The target is CsgE, a curli assembly and transport component from Salmonella typhi: NEVEVEVPGLLTDHTVSSIGHEFYRAFSDKWESEYTGNLTINERPSARWGSWITITVNQDVIFQTFLFPMKRDFEKTVVFALAQTEEALNRRQIDQTLLSTSDLARDEF

The starting design is a 65-residue minibinder: EYYERFFADPDEDADAAFYRLLEDEEAEEFVLEASAGGKPVDMLFEDEDGKLYNLRVSALRLSEQ

Predicted structure:
């Protein structure tokens, strides 16, 4: 429905708290990848654990963390999440290549 | 049920901190939910002393059969 452009990856914001929105914004501001699929940043607030943050690709969680607003090096958490998400996407692409050799079939675990 | 971890940078204290985290039923539920796909999931968490750990966590169900 939208204008056709070269397809960048898409970040979807499913966060709900102020610290979650801050994480999404910091992550999206620095996210720079050739990945063309969609990433979703999800949050489940917890009275005990702050916010449980997950990053998902097609419902698969590839990164998770707990954000505590009081004693966090927030910036280091964002930078680490960026690095780990990029690494996980690279691994996922390699795994997809291996799956295509089976293509199929019955080759599940 | 067992949890296996794969470390990019091994840290023996990470084991103790991780299993202490899992003593909380809510935290355990979150970790298991993230691992439900059967693939390792990278995790960053901070213990009560403020130390950051990076882990690769997977859940392994040994009693499925």
């Amino acid at each position: 429905n939208e204008v056709e452009v070269e397809v960048p990856g898409l970040l979807t914001d499913h966060t709900v708290s102020s610290i979650g929105h801050e994480f999404y914004r910091a992550f999206s501001d620095k996210w720079e990848s050739e990945y063309t699929g969609n990433l979703t940043i999800n949050e489940r607030p917890s009275a005990r654990w702050g916010s449980w943050i997950t990053i998902t690709v097609n419902q698969d969680v590839i990164f998770q963390t707990f954000l505590f607003p009081m004693k966090r090096d927030f910036e280091k958490t964002v930078v680490f999440a960026l690095a780990q998400t990029e690494e996980a996407l690279n691994r996922r692409q390699i795994d997809q290549t291996l799956l295509s050799t089976s293509d199929l079939a019955r080759d599940e675990f | 049920e067992y949890y296996e971890r794969f470390f990019a940078d091994p840290d023996e204290d990470a084991d103790a901190a991780f299993y202490r985290l899992l003593e909380d039923e809510e935290a355990e539920e979150f970790v298991l939910e993230a691992s439900a796909g059967g693939k390792p999931v990278d995790m960053l968490f901070e213990d009560e002393d403020g130390k950051l750990y990076n882990l690769r966590v997977s859940a392994l169900r040994l009693s499925e059969q």

The site on CsgE includes a strand running through Val61 to Phe66, which pairs with the binder's second strand. To one side lie the target's Trp49, Trp52, Arg44 and Arg48; to the other, a helix bearing Phe80, Gln84 and Arg91. All structures and binding changes here are computed, and none has been measured. Swaps are always in the binder.

What follows from Glu48Trp, at a loop residue whose backbone hydrogen-bonds to target Lys71?

Prediction: The modelled interaction gets weaker, and the starting design stays. Trp48 cannot be placed reliably, so contacts do not explain the loss.

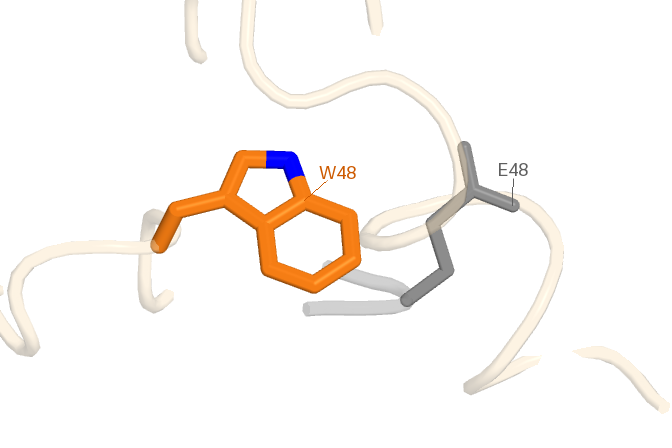
Glu48Trp, with the old binder laid onto the new pose, the old side chain gray and the new orange; target residues, otherwise blue, are too distant to appear. Dashes in these pictures mark polar contacts in a single prediction; some don't hold up in repeat predictions, and the text doesn't count them.

Leu21, in the binder's first helix, rests against target Trp49 and Phe66. What does Leu21Tyr do?

Prediction: The computed effect is about neutral, and leucine stays. Tyrosine's position is uncertain, though either side chain could plausibly suit these aromatic neighbours.

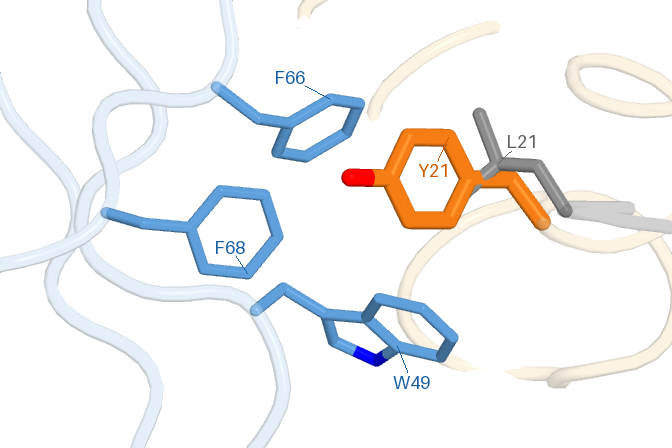
Leu21Tyr beside target Trp49, Phe66 and Phe68.

Binder Glu26 touches target Ser46 and Trp49, Ala34 meets target Trp52 and Val61, and Val41 meets target Val61 and Phe63. How do Glu26Trp, Ala34Phe and Val41Trp fare together?

Prediction: The predicted effect is negative, and the swaps are dropped. No trustworthy pose emerges. The large rings may crowd the interface, but none can be blamed individually.

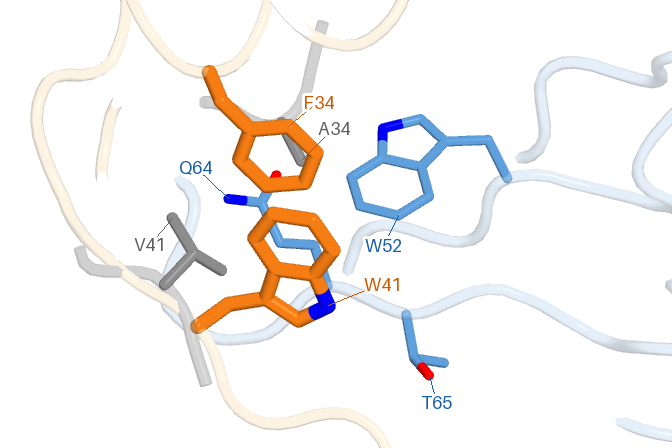
Val41Trp and Ala34Phe near target Trp52, Gln64 and Thr65, with the old binder superimposed.

What if Val41Thr alone puts a hydroxyl on the binder's second strand, where valine touches target Val61 and Phe63?

Prediction: The modelled interaction hardly changes, so valine remains. Thr41 contacts target Val61 and Gln64 and hydrogen-bonds to the backbone of Phe63. Its similar branched shape probably lets it stand in for valine.

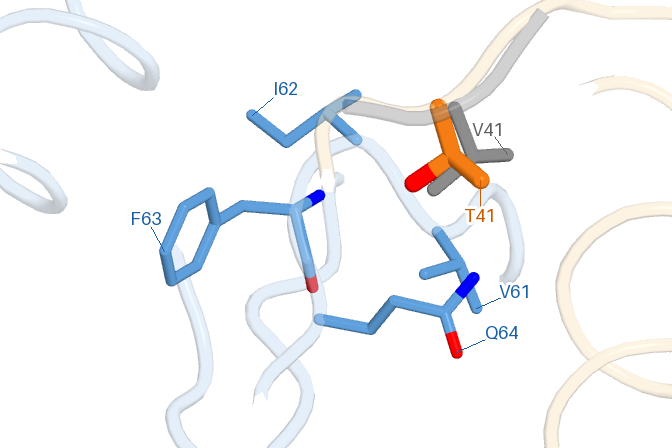
Val41Thr with target Val61, Ile62, Phe63 and Gln64.

Binder Ala16, in the first helix, has no steady target contact, while Asp42 pairs backbones with target Gln64 and leans on Gln84. What comes of Ala16Glu with Asp42Ala?

Prediction: The modelled interaction gets stronger, making this the best design so far. Ala42 keeps the same contacts, and Glu16 makes none. Removing a charge beside the paired strands may lower the cost of shedding water, though neither swap is tested alone.

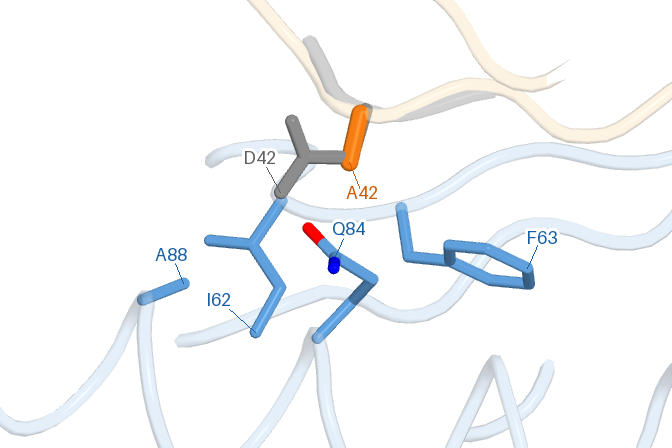
Asp42Ala among target Ile62, Phe63, Gln84 and Ala88.

Neither Ala8, in the binder's first strand, nor Glu16 steadily touches the target. How does a variant with Ala8Glu and Glu16Ala compare?

Prediction: The predicted effect is probably negative, and neither swap is kept. Both positions still lack partners. Elsewhere, binder Lys39 gains a salt bridge to target Asp60, while binder Asp24 loses its hydrogen bond to target Trp49. The cause is unclear.

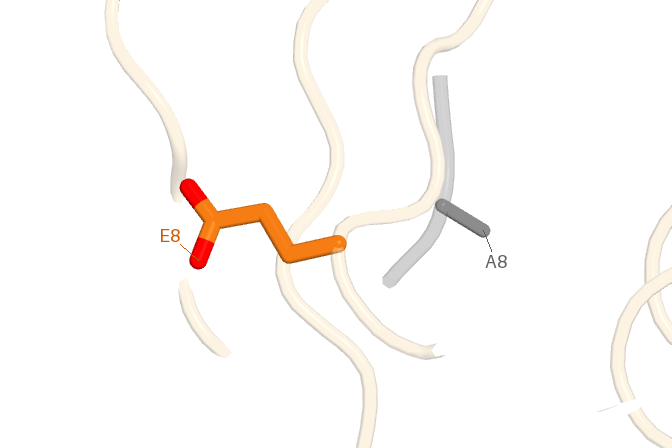
Ala8Glu, with the old binder superimposed and no target residue near enough to draw.

Binder Arg5 and Ala8, in the first strand, and Leu60, in the third, all lack steady target contacts. What happens with Arg5Phe, Ala8Glu and Leu60Arg?

Prediction: The predicted effect is positive, and all three carry forward. Glu8 now forms a salt bridge with target Arg91, while Phe5 and Arg60 find no partner. Binder Lys39 bridges to target Asp60, and Ala42 adds backbone pairing with target Ile62. The charge pairing may help, but Ala8Glu also appeared in the previous variant and cannot take sole credit.

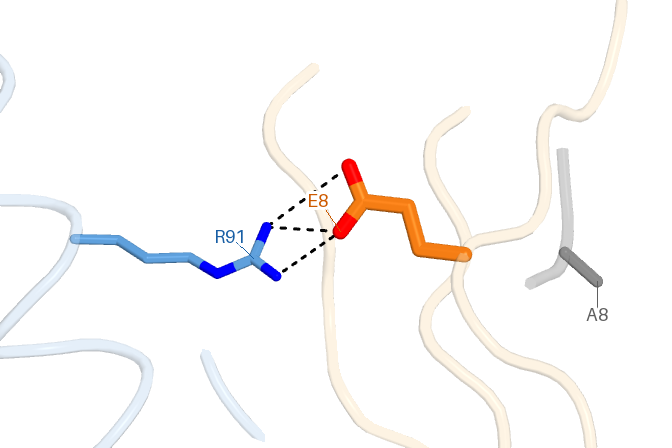
Ala8Glu and target Arg91, with the old binder superimposed.

Phe30, in the binder's second helix, lies against target Arg44, Ser46, Trp52 and Phe66. What is the effect of Phe30Val?

Prediction: Modelled binding stays about level, and phenylalanine is retained. Val30 keeps these partners except Ser46. Nearby binder residues lose packing on target Trp49 while contact with Phe66 grows, which may compensate.

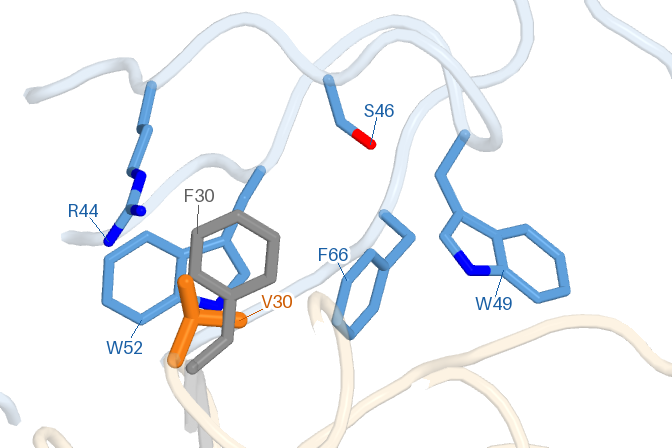
Phe30Val with target Arg44, Ser46, Trp49, Trp52 and Phe66.

Binder Leu21 touches target Trp49, and Ala42 pairs with target Ile62 and Gln64 while contacting Gln84. Where do Leu21Thr and Ala42Leu lead?

Prediction: The modelled interaction gets far weaker, and the variant is set aside. Its pose is unreliable. Leucine might crowd the strand pairing, or threonine might cover the tryptophan poorly.

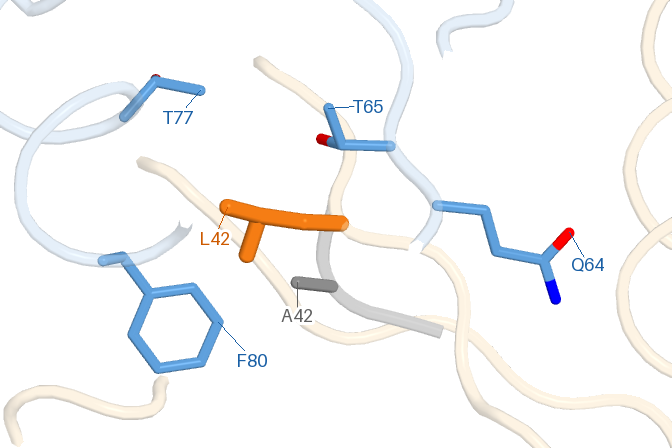
Ala42Leu near target Gln64, Thr65, Thr77 and Phe80, with the old binder superimposed.

How does Phe30Leu fare, replacing the ring that meets target Arg44, Ser46, Trp52 and Phe66?

Prediction: Little changes in the modelled interaction, so Phe30 stays. Leu30 holds target Arg44 and Trp52, while binder Leu21 and Met43 pick up target Phe66. Together with the valine result, this suggests a smaller hydrophobic side chain suffices.

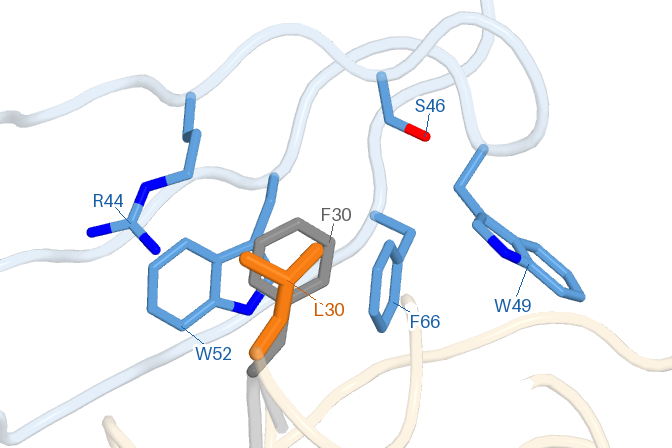
Phe30Leu with target Arg44, Ser46, Trp49, Trp52 and Phe66.

Binder Lys39 reaches from a loop to target Asp60, near the like-charged Arg92. Ala42 meets target Ile62, Gln64 and Gln84, and Met43 touches target Gln64. What do Lys39Ala, Ala42Ser and Met43Val do?

Prediction: The predicted effect is roughly neutral, and none is kept. Ala39 loses the salt bridge, Ser42 preserves the backbone pairing and hydrogen-bonds to target Gln84, and Val43 contacts target Phe66. Gains and losses may cancel.

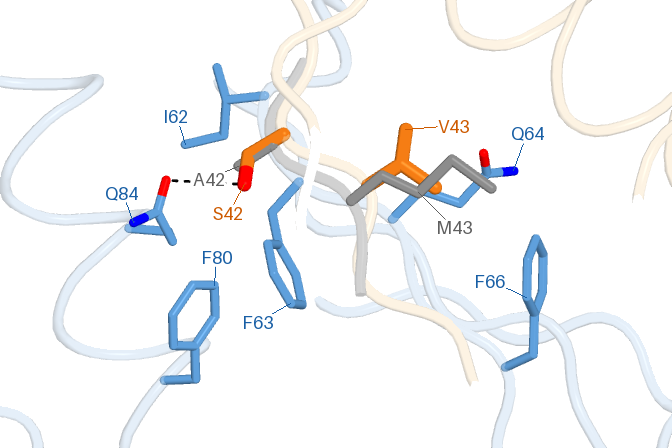
Ala42Ser and Met43Val with target Ile62, Gln64, Phe66 and Gln84.

Binder Leu44 lies against target Phe63, Thr77 and Phe80, its backbone bonded to Gln64 and Thr65. What if Leu44Ala joins Phe30Leu, by target Trp52, and Met43Val, by target Gln64?

Prediction: Computed binding is much the same, and the best design so far stands. Ala44 loses target Thr77 and Phe80 but keeps Phe63 and the backbone bonds. Leu30 still touches target Arg44, Trp52 and Phe66, and Val43 target Gln64. Backbone pairing may matter more here than side-chain bulk.

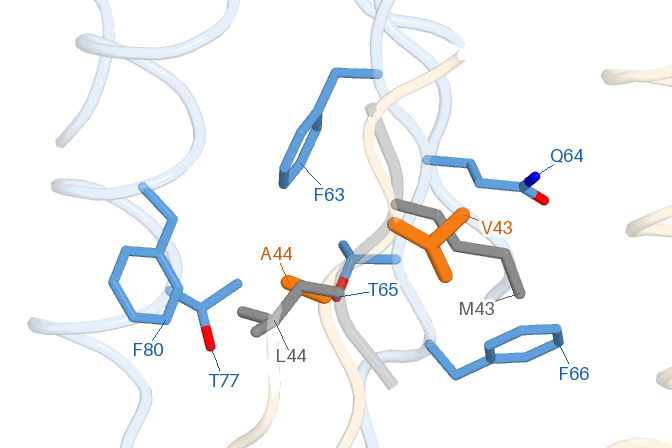
Leu44Ala and Met43Val with target Phe63 to Phe66, Thr77 and Phe80.

Asp15, in the binder's first helix, has no lasting contact with the target. What does reversing its charge with Asp15Arg do?

Prediction: The modelled interaction gets stronger, and Arg15 carries forward. It has no steady partner either, so contacts do not explain the gain. Longer-range electrostatics or an effect on the binder's own helix is possible.

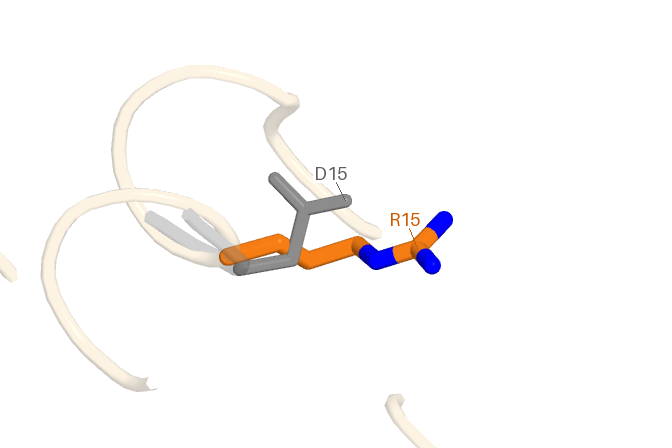
Asp15Arg, with no target residue near enough to draw.

Binder Glu26 meets target Ser46 and Trp49, Ala42 meets target Ile62, Gln64 and Gln84, and third-strand Leu52 touches target Asp73. What results from Glu26Asn, Ala42Tyr and Leu52Phe?

Prediction: The predicted effect is strongly negative, and all are dropped. Asn26 only grazes target Ser46. Yet Tyr42 keeps the pairing and hydrogen-bonds to target Glu87, and Phe52 spreads onto target Lys76, Thr77 and Phe80. Lost contact at position 26 or strain from bulk at 42 may outweigh these additions.

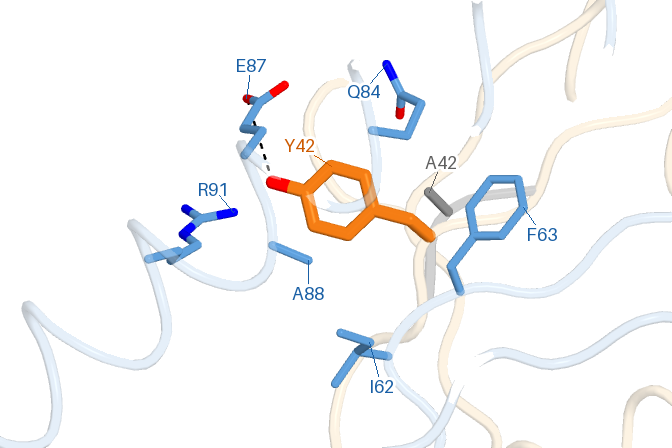
Ala42Tyr among target Ile62, Phe63, Gln84, Glu87, Ala88 and Arg91.

What about Glu26Tyr, Lys39His and Leu52Lys, where the old residues respectively touch target Ser46 and Trp49, bridge to Asp60, and rest on Asp73?

Prediction: The modelled interaction weakens, and the swaps are not kept. Tyr26 has no steady contact. His39 trades the salt bridge for packing on target Asp60 and a hydrogen bond to the Val61 backbone. Lys52 keeps target Asp73 and hydrogen-bonds to Thr77. Binder Glu8 also loses target Arg91, so forfeited polar contacts may be responsible.

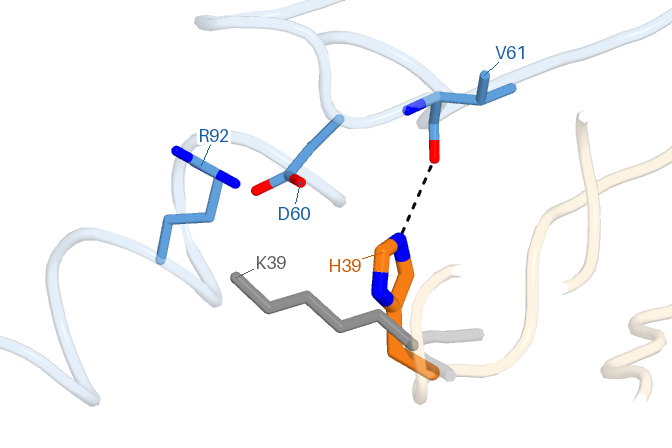
Lys39His with target Asp60, Val61 and Arg92.

The best design overall, predicted to bind far better than the start, carries Arg5Phe, Ala8Glu, Asp15Arg, Ala16Glu, Asp42Ala and Leu60Arg: EYYEFFFEDPDEDAREAFYRLLEDEEAEEFVLEASAGGKPVAMLFEDEDGKLYNLRVSARRLSEQ

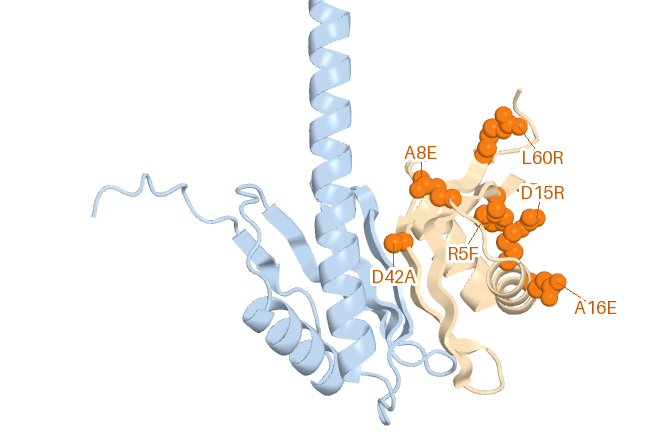
The final complex, with the target pale blue, the binder pale orange and the changed side chains as orange spheres.

In this moderately confident interface, the predictions favor a binder strand whose positions 42 and 44 hydrogen-bond through the backbone to target Ile62, Gln64 and Thr65. They favor a small, uncharged residue at 42 and accept valine or threonine at 41. Binder Leu21, Ala27 and Phe30 cover the target's aromatic patch, with valine or leucine also tolerated at 30.

Around this core, the favored design pairs binder Glu8, Asp24, Glu33 and Lys39 with target Arg91, Arg48, Arg44 and Asp60, respectively, and has arginine at 15 despite its lack of contact. The predictions disfavor tryptophan at binder position 48. They also argue against leucine or tyrosine at 42, large rings at 34 and 41, and replacing Glu26, although those swaps appear only in combinations.